# A nanobody on the amino-terminal helix of a thiamine-phosphate synthase

## The chemical problem

The target was the thiamine-phosphate synthase of a Bacillota bacterium, an enzyme that joins the two halves of thiamine phosphate. The binder was a nanobody, a single antibody domain that reaches its target mainly through three variable loops. Residues are numbered sequentially along each chain shown, not by an antibody scheme. Every structure and every change in binding described here was computed; none was measured at the bench.

Target sequence: MTKEEHVKHLLEDPVYAIMGNEELCLGRSNMDVAKELIAAGVTIIQYREKHKKWRAKYEETKAIAQLCHDHNVTFIMNDSTDLAIACGADGIHVGQDDAPAQIVRQLAGPDVFIGVSTNTIDEMKQALADGADYVGFGPMFPTQSKKDADEVVTPEAKAYALHYELPVVTIGGVSLENIRSLYDEGFRSFAMISAIVGQKDIKGAVEKIRQTLGC

Starting nanobody: QVQLVESGGGSVQAGGSLRLSCAASGNTFRIRSMGWFRQGPGKEREGVASISISDGITYYTDSVKGRFTISQDNAKNTIYLQMNSLKPEDTAMYFCAGMLFAGLKVFRPEYFLYWGRGTQVTVSS

The two are predicted to dock like this:
């Protein structure tokens, strides 16, 4: 797949699905979750697993990456550049404490689709300078702690993000109840975990989101 | 699908003016910005001007600032490029393109998912 096709997958459908933590997926295996996401018509999937060792993640993600490729779905690896290359991921998503996008590009080549997590205008400027293909921008809403309100993106950062030079994927507290307000502000791509893979009926959850947004 | 159709190209002497139009049809409600690219003889395709559909904010590359004006008619799903004070170096195939986000300053062709066929502009000295 080309970078143009990944941009199409990122923007033509509002759903950016994050999976990988089986506890958050009602005990379903990551392979079964990937199959349900693909059956729901999701076109971009990030694998984000924080507890398994490298070899266990490799065996799982090699299989999931093949499944995604067979169905023309963009597969994004979270954090680990070496694992992304080894499993054949289309892209990698890194945070502010991970390898910067410039280094990911040097290691993985010119065609890798790189996303960077951002919260501030300065972080978005740096991600562009480092050669990111898109940014995650969040948290958009308070997520789990009393101090999360201090980490919610500022109104100034939101205004900047709406005219940012790269595609913006909103994340952090995004749900069926609040996604329409973000859409009305002008955001078009929404990263979600529990709102999608935390649901018993993944296909139904995706359909409700699309219907809510008029997609 | 989305279709973009350019018109208004032609030949003009240096110093002259032309107005390009790009009509969008189909499922256009998803387009957040539109712009013009151009490709001169033996050159790479380059950005010219862009406009955010929702708020009308515009951006111009340095080579055309003060000479070109991008505008829109939302009722007709059409954008325009008014080209004044034309120079021989403006000679190019001009392409209309559409994008699903409102980034205006980075003219990366891979981010523009919809393209017109182009209209030729020729400026003689």

The surface in question was mixed. On the target's first helix, Val7 and Leu11 offered greasy patches, but Lys3, Glu4, Lys8 and, just beyond, Glu12 surrounded them with charges of both signs. Nearby loops added Asp133, Glu165, Leu166 and Pro167, with His163 at one edge. A binder therefore had to bury oily side chains without stranding charges beside them. Each round below made one change to the parent, the best design so far.

## Leu113 and Phe29: the end of the third loop and the edge of the first

The first round changed leucine 113 to isoleucine, and computed binding went down. Leu113, late in the nanobody's third loop, had rested against the target's Lys8 and Glu12. The model could not place the isoleucine version with confidence. Since the two side chains are equally greasy and alike in size, the spot may have been sensitive to shape. The parent was kept.

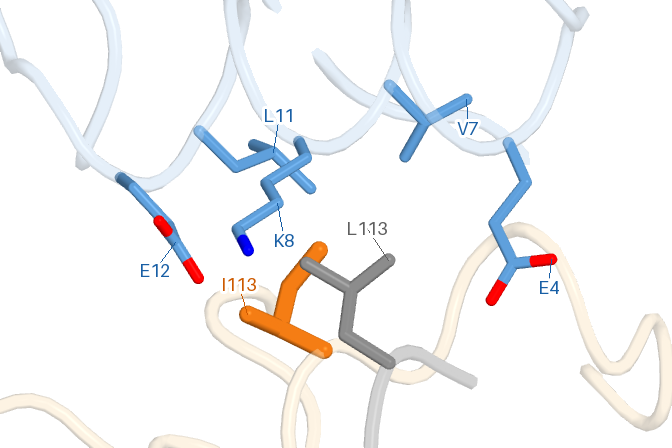
Leucine 113 to isoleucine, with the old side chain in gray, the new one in orange and the target's Glu4, Val7, Lys8, Leu11 and Glu12 in blue. Throughout, dashed lines are the polar contacts of just the one model drawn; a bond that most other predictions lack is treated as absent in the text.

The next round changed leucine 113 to tyrosine. Computed binding again went down, and the parent stood. The same contacts with Lys8 and Glu12 were at stake, and again no trustworthy placement emerged. Tyrosine is bulkier than leucine and carries a polar hydroxyl, so a poor fit is a plausible reason.

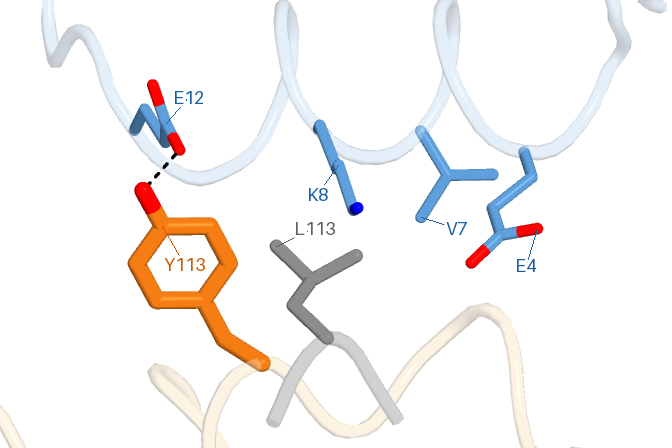
Leucine 113 to tyrosine, with the target's Glu4, Val7, Lys8 and Glu12 drawn.

Phenylalanine 29 to proline followed, in the first loop, and computed binding held level, so the parent did not change. Phe29 had made only a faint contact with the target's Gly214, and Pro29 made no lasting one. With so little there to lose, a flat result was unsurprising.

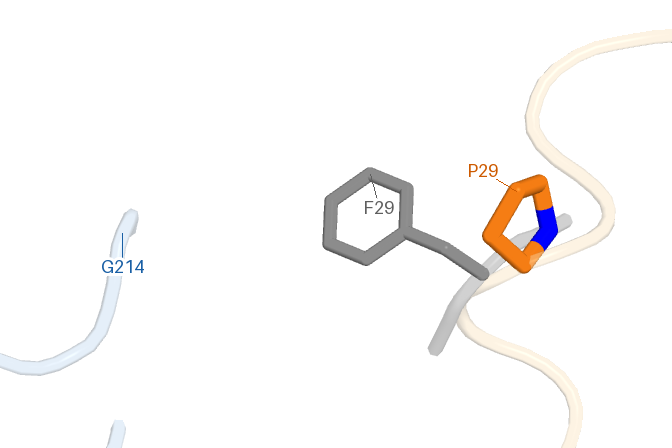
Phenylalanine 29 to proline, with the target's Gly214 drawn.

## Leu100: the third loop over Leu11

In the next round leucine 100 became phenylalanine, and computed binding went down sharply. In the parent, which was retained, Leu100 lay against the target's Leu11 and Glu12. The phenylalanine version had no reliable predicted placement. The larger aromatic ring was probably too big for the space that leucine had filled.

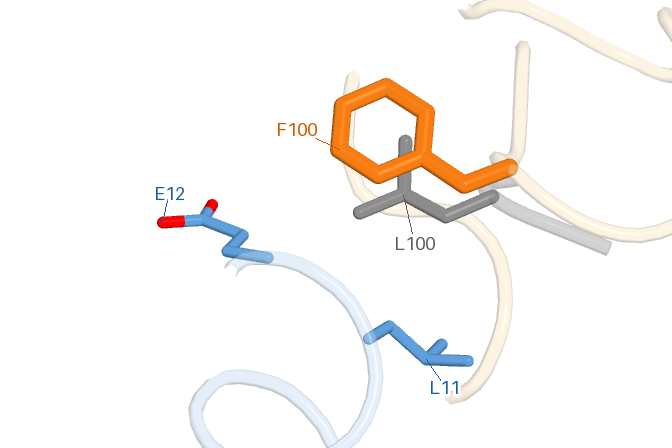
Leucine 100 to phenylalanine, with the target's Leu11 and Glu12 drawn.

Leucine 100 to isoleucine was tried on the same parent; computed binding went down, though less steeply. Ile100 kept its contact with Leu11 but lost the one with Glu12. Elsewhere, the nanobody's Leu113 gained contact with Leu11, while its Arg30 lost a hydrogen bond to the backbone of Leu11 and its packing against Glu12. As isoleucine is just as greasy, the drop suggests that side-chain shape mattered here too. The parent carried on unchanged.

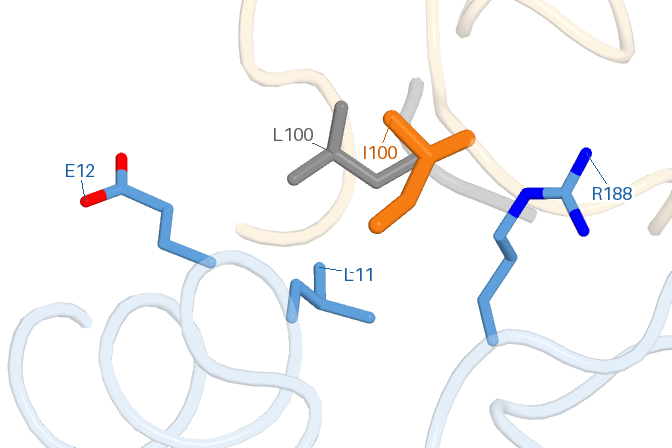
Leucine 100 to isoleucine, with the target's Leu11, Glu12 and Arg188 drawn.

## Tyr114 and Phe101: two aromatics of the third loop

Tyrosine 114 to arginine left computed binding about where it was, and the parent remained in place. Tyr114 had only grazed the target's Glu12, whereas Arg114 formed a salt bridge with it, as opposite charges would allow. Leu113 also gained contact with Leu11, but the nanobody's Arg32 lost its packing against Gly186. The new salt bridge brought no predicted net benefit, and the contacts do not settle why.

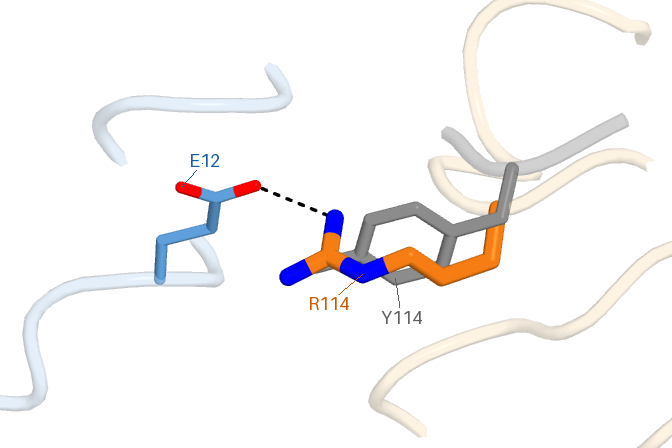
Tyrosine 114 to arginine, with the target's Glu12 drawn.

Phenylalanine 101 to leucine came next, and computed binding went down by a wide margin. Phe101 had sat among the target's Leu11, Leu166 and Pro167, a greasy cluster. With leucine there, the model gave no dependable placement. Leucine is greasy too, so what was missed was probably the size and flat face of the aromatic ring. The parent kept its phenylalanine.

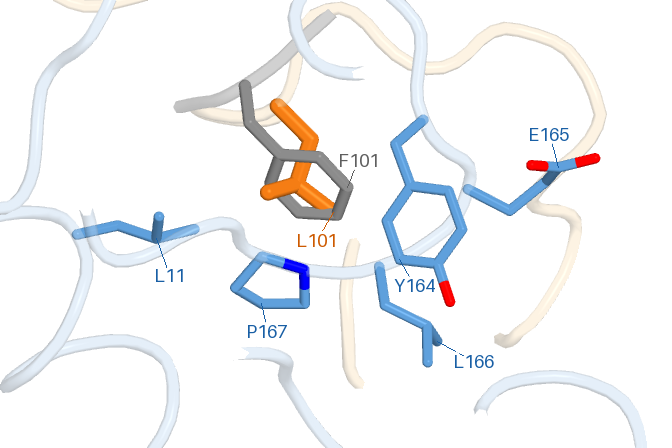
Phenylalanine 101 to leucine, with the target's Leu11, Tyr164, Glu165, Leu166 and Pro167 drawn.

## Arg32 and Ala102: the sides facing Gly186 and His163

The following round changed arginine 32 to phenylalanine, in the first loop. Computed binding went down heavily, and the parent was not replaced. Arg32's side chain had hydrogen-bonded to the backbone of the target's Gly186 and packed there, despite lying close to Arg188, which has the same charge. The phenylalanine version could not be placed with confidence. Phenylalanine cannot make a side-chain hydrogen bond, which may outweigh any relief from removing the like charge.

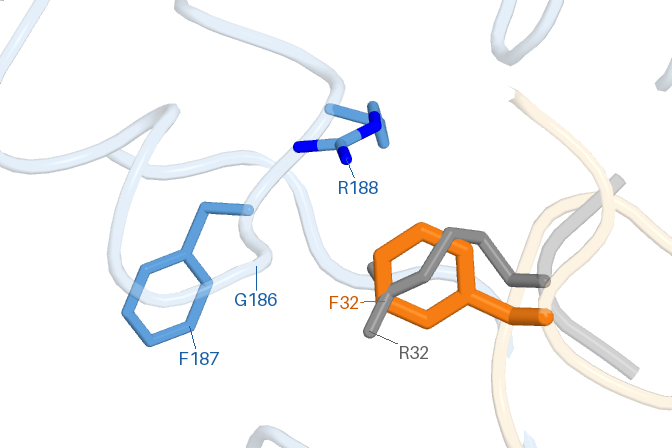
Arginine 32 to phenylalanine, with the target's Gly186, Phe187 and Arg188 drawn.

Alanine 102 to leucine, in the third loop, made no real difference to computed binding, and the parent was unaltered. Ala102 had touched the target's His163; Leu102 touched His163 and Leu162 as well. Meanwhile Arg30 lost its bond to the backbone of Leu11 and its packing on Glu12. The extra greasy contact may have been offset by those losses.

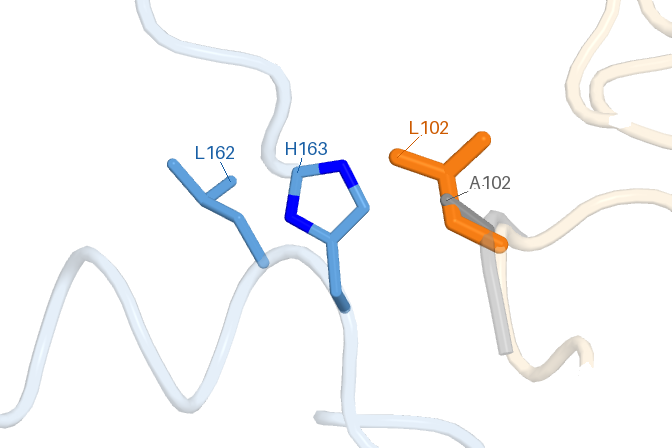
Alanine 102 to leucine, with the target's Leu162 and His163 drawn.

Position 32 was then revisited with arginine 32 to threonine, and computed binding went down as heavily as with phenylalanine. Again the contacts at Gly186 were at stake, and again no confident placement was found. Threonine can hydrogen-bond, but it is short and uncharged, so the reach of arginine was probably what was missing. The parent held its place.

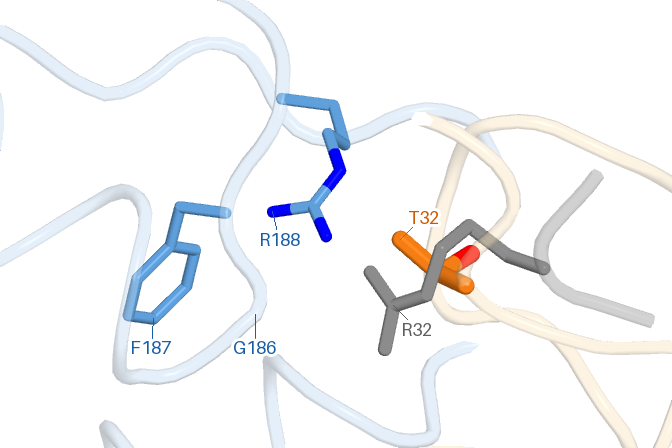
Arginine 32 to threonine, with the target's Gly186, Phe187 and Arg188 drawn.

## Arg30 and Ser54: the first and second loops

Changing arginine 30 to tyrosine sent computed binding down a long way, leaving the parent as before. Arg30's side chain had hydrogen-bonded to the backbone of the target's Leu11 and Glu12 and packed against Glu12. The model was not confident of any placement with Tyr30. Tyrosine lacks the positive charge that suits a neighbor such as Glu12, which may be part of the reason.

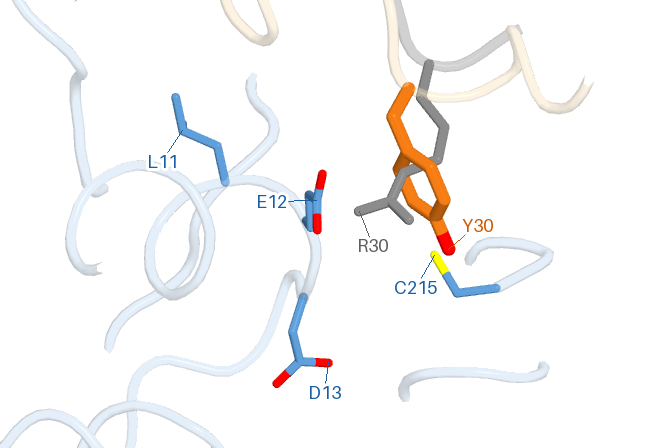
Arginine 30 to tyrosine, with the target's Leu11, Glu12, Asp13 and Cys215 drawn.

Serine 54 to glutamate, in the second loop, was the next change, and computed binding went up. This design became the new parent. Neither Ser54 nor Glu54 made a lasting contact with the target. The one recorded gain lay elsewhere, a backbone-to-backbone hydrogen bond between the nanobody's Gly103 and the target's Tyr164. The contacts do not show how the glutamate brought about the improvement.

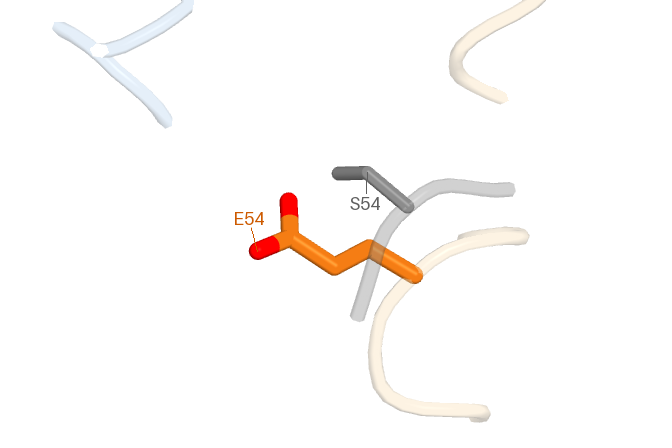
Serine 54 to glutamate, with no target residue close enough to be drawn.

## Position 110 and Phe101: the third loop between helix and loops

On the parent carrying Glu54, glutamate 110 was changed to tyrosine. Computed binding went up by a large margin, and Tyr110 was carried forward. Glu110 had packed against the target's Glu4, a residue of the same charge. Tyr110 packed against Lys3, Glu4 and Val7 and hydrogen-bonded to Asp133. Arg108 also gained a hydrogen bond to the backbone of Ala132, and Leu113 gained contact with Val7, while Arg32's packing on Gly186 and the Gly103 bond to Tyr164 were lost. A likely reason is that an uncharged aromatic replaced a repelling charge.

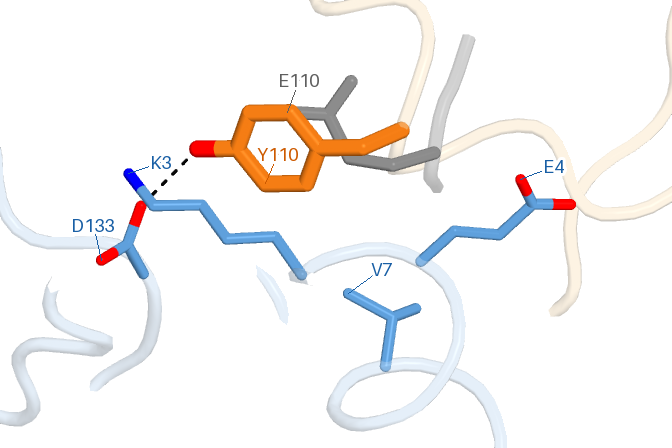
Glutamate 110 to tyrosine, with the target's Lys3, Glu4, Val7 and Asp133 drawn.

Phenylalanine 101 to leucine was then repeated on this newer parent, and computed binding once more went down by a wide margin. This time the leucine could be placed. It kept contact with Leu11, Leu166 and Pro167 but lost the packing that Phe101 had made against Glu165. The smaller side chain probably filled the site less well. Phe101 stayed in the parent.

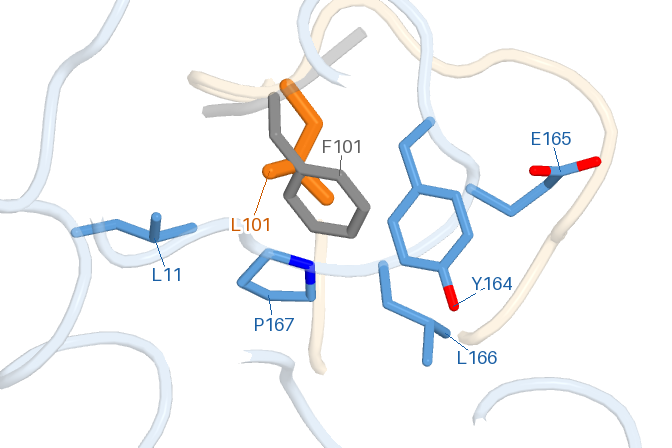
Phenylalanine 101 to leucine on the newer parent, with the target's Leu11, Tyr164, Glu165, Leu166 and Pro167 drawn.

## Ser52: the second loop beside His163

Serine 52 to arginine was made on the parent with Glu54 and Tyr110, and computed binding went up, making this the parent. Ser52 had made no steady contact, whereas Arg52 packed against the target's His163. Glu54 now hydrogen-bonded to His163, and Ala102 packed on it. Arg32 was also no longer crowded by Arg188. The longer side chain probably helped by reaching a histidine that serine could not.

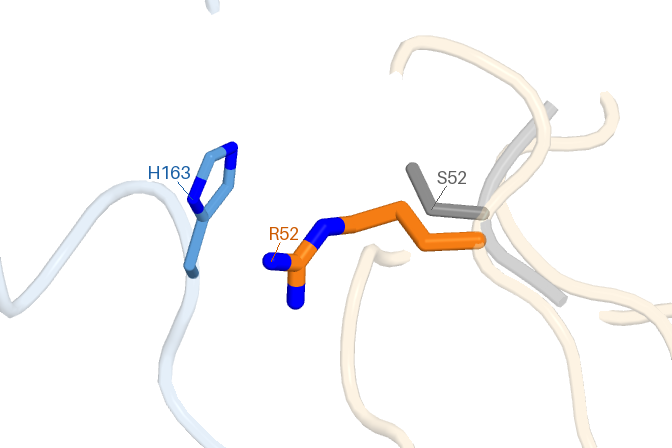
Serine 52 to arginine, with the target's His163 drawn.

The overall best design was therefore the one carrying Arg52, Glu54 and Tyr110, with computed binding far above the start.

Final nanobody: QVQLVESGGGSVQAGGSLRLSCAASGNTFRIRSMGWFRQGPGKEREGVASIRIEDGITYYTDSVKGRFTISQDNAKNTIYLQMNSLKPEDTAMYFCAGMLFAGLKVFRPYYFLYWGRGTQVTVSS

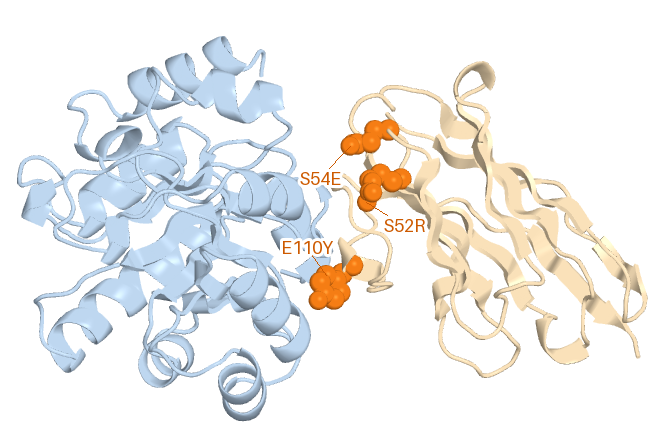
The whole final complex, with the target in pale blue, the nanobody in pale orange and the side chains that differ from the start as orange spheres.

## What this target wants from a binder

The predictions favor a greasy core in the third loop, with its shape closely kept. Phe101 should stay aromatic against Leu11, Leu166 and Pro167, since leucine did much worse on both parents. Leucine was preferred at 100 and 113 over every replacement tried, including isoleucine.

Around that core, they favor arginine at 30 and 32, whose side chains reach backbone on the target. At 110 they favor tyrosine, which meets Lys3, Glu4, Val7 and Asp133, over a glutamate facing Glu4. Beside His163, arginine at 52 and glutamate at 54 looked useful, though glutamate helped before it had any contact of its own, so its role remains unclear.

Positions 29, 102 and 114 tolerated the single change tried at each. The things to avoid are trimming or swapping the core side chains, replacing the two first-loop arginines, and setting a negative charge against Glu4. A new contact is not a gain in itself: the salt bridge from Arg114 to Glu12 left computed binding level.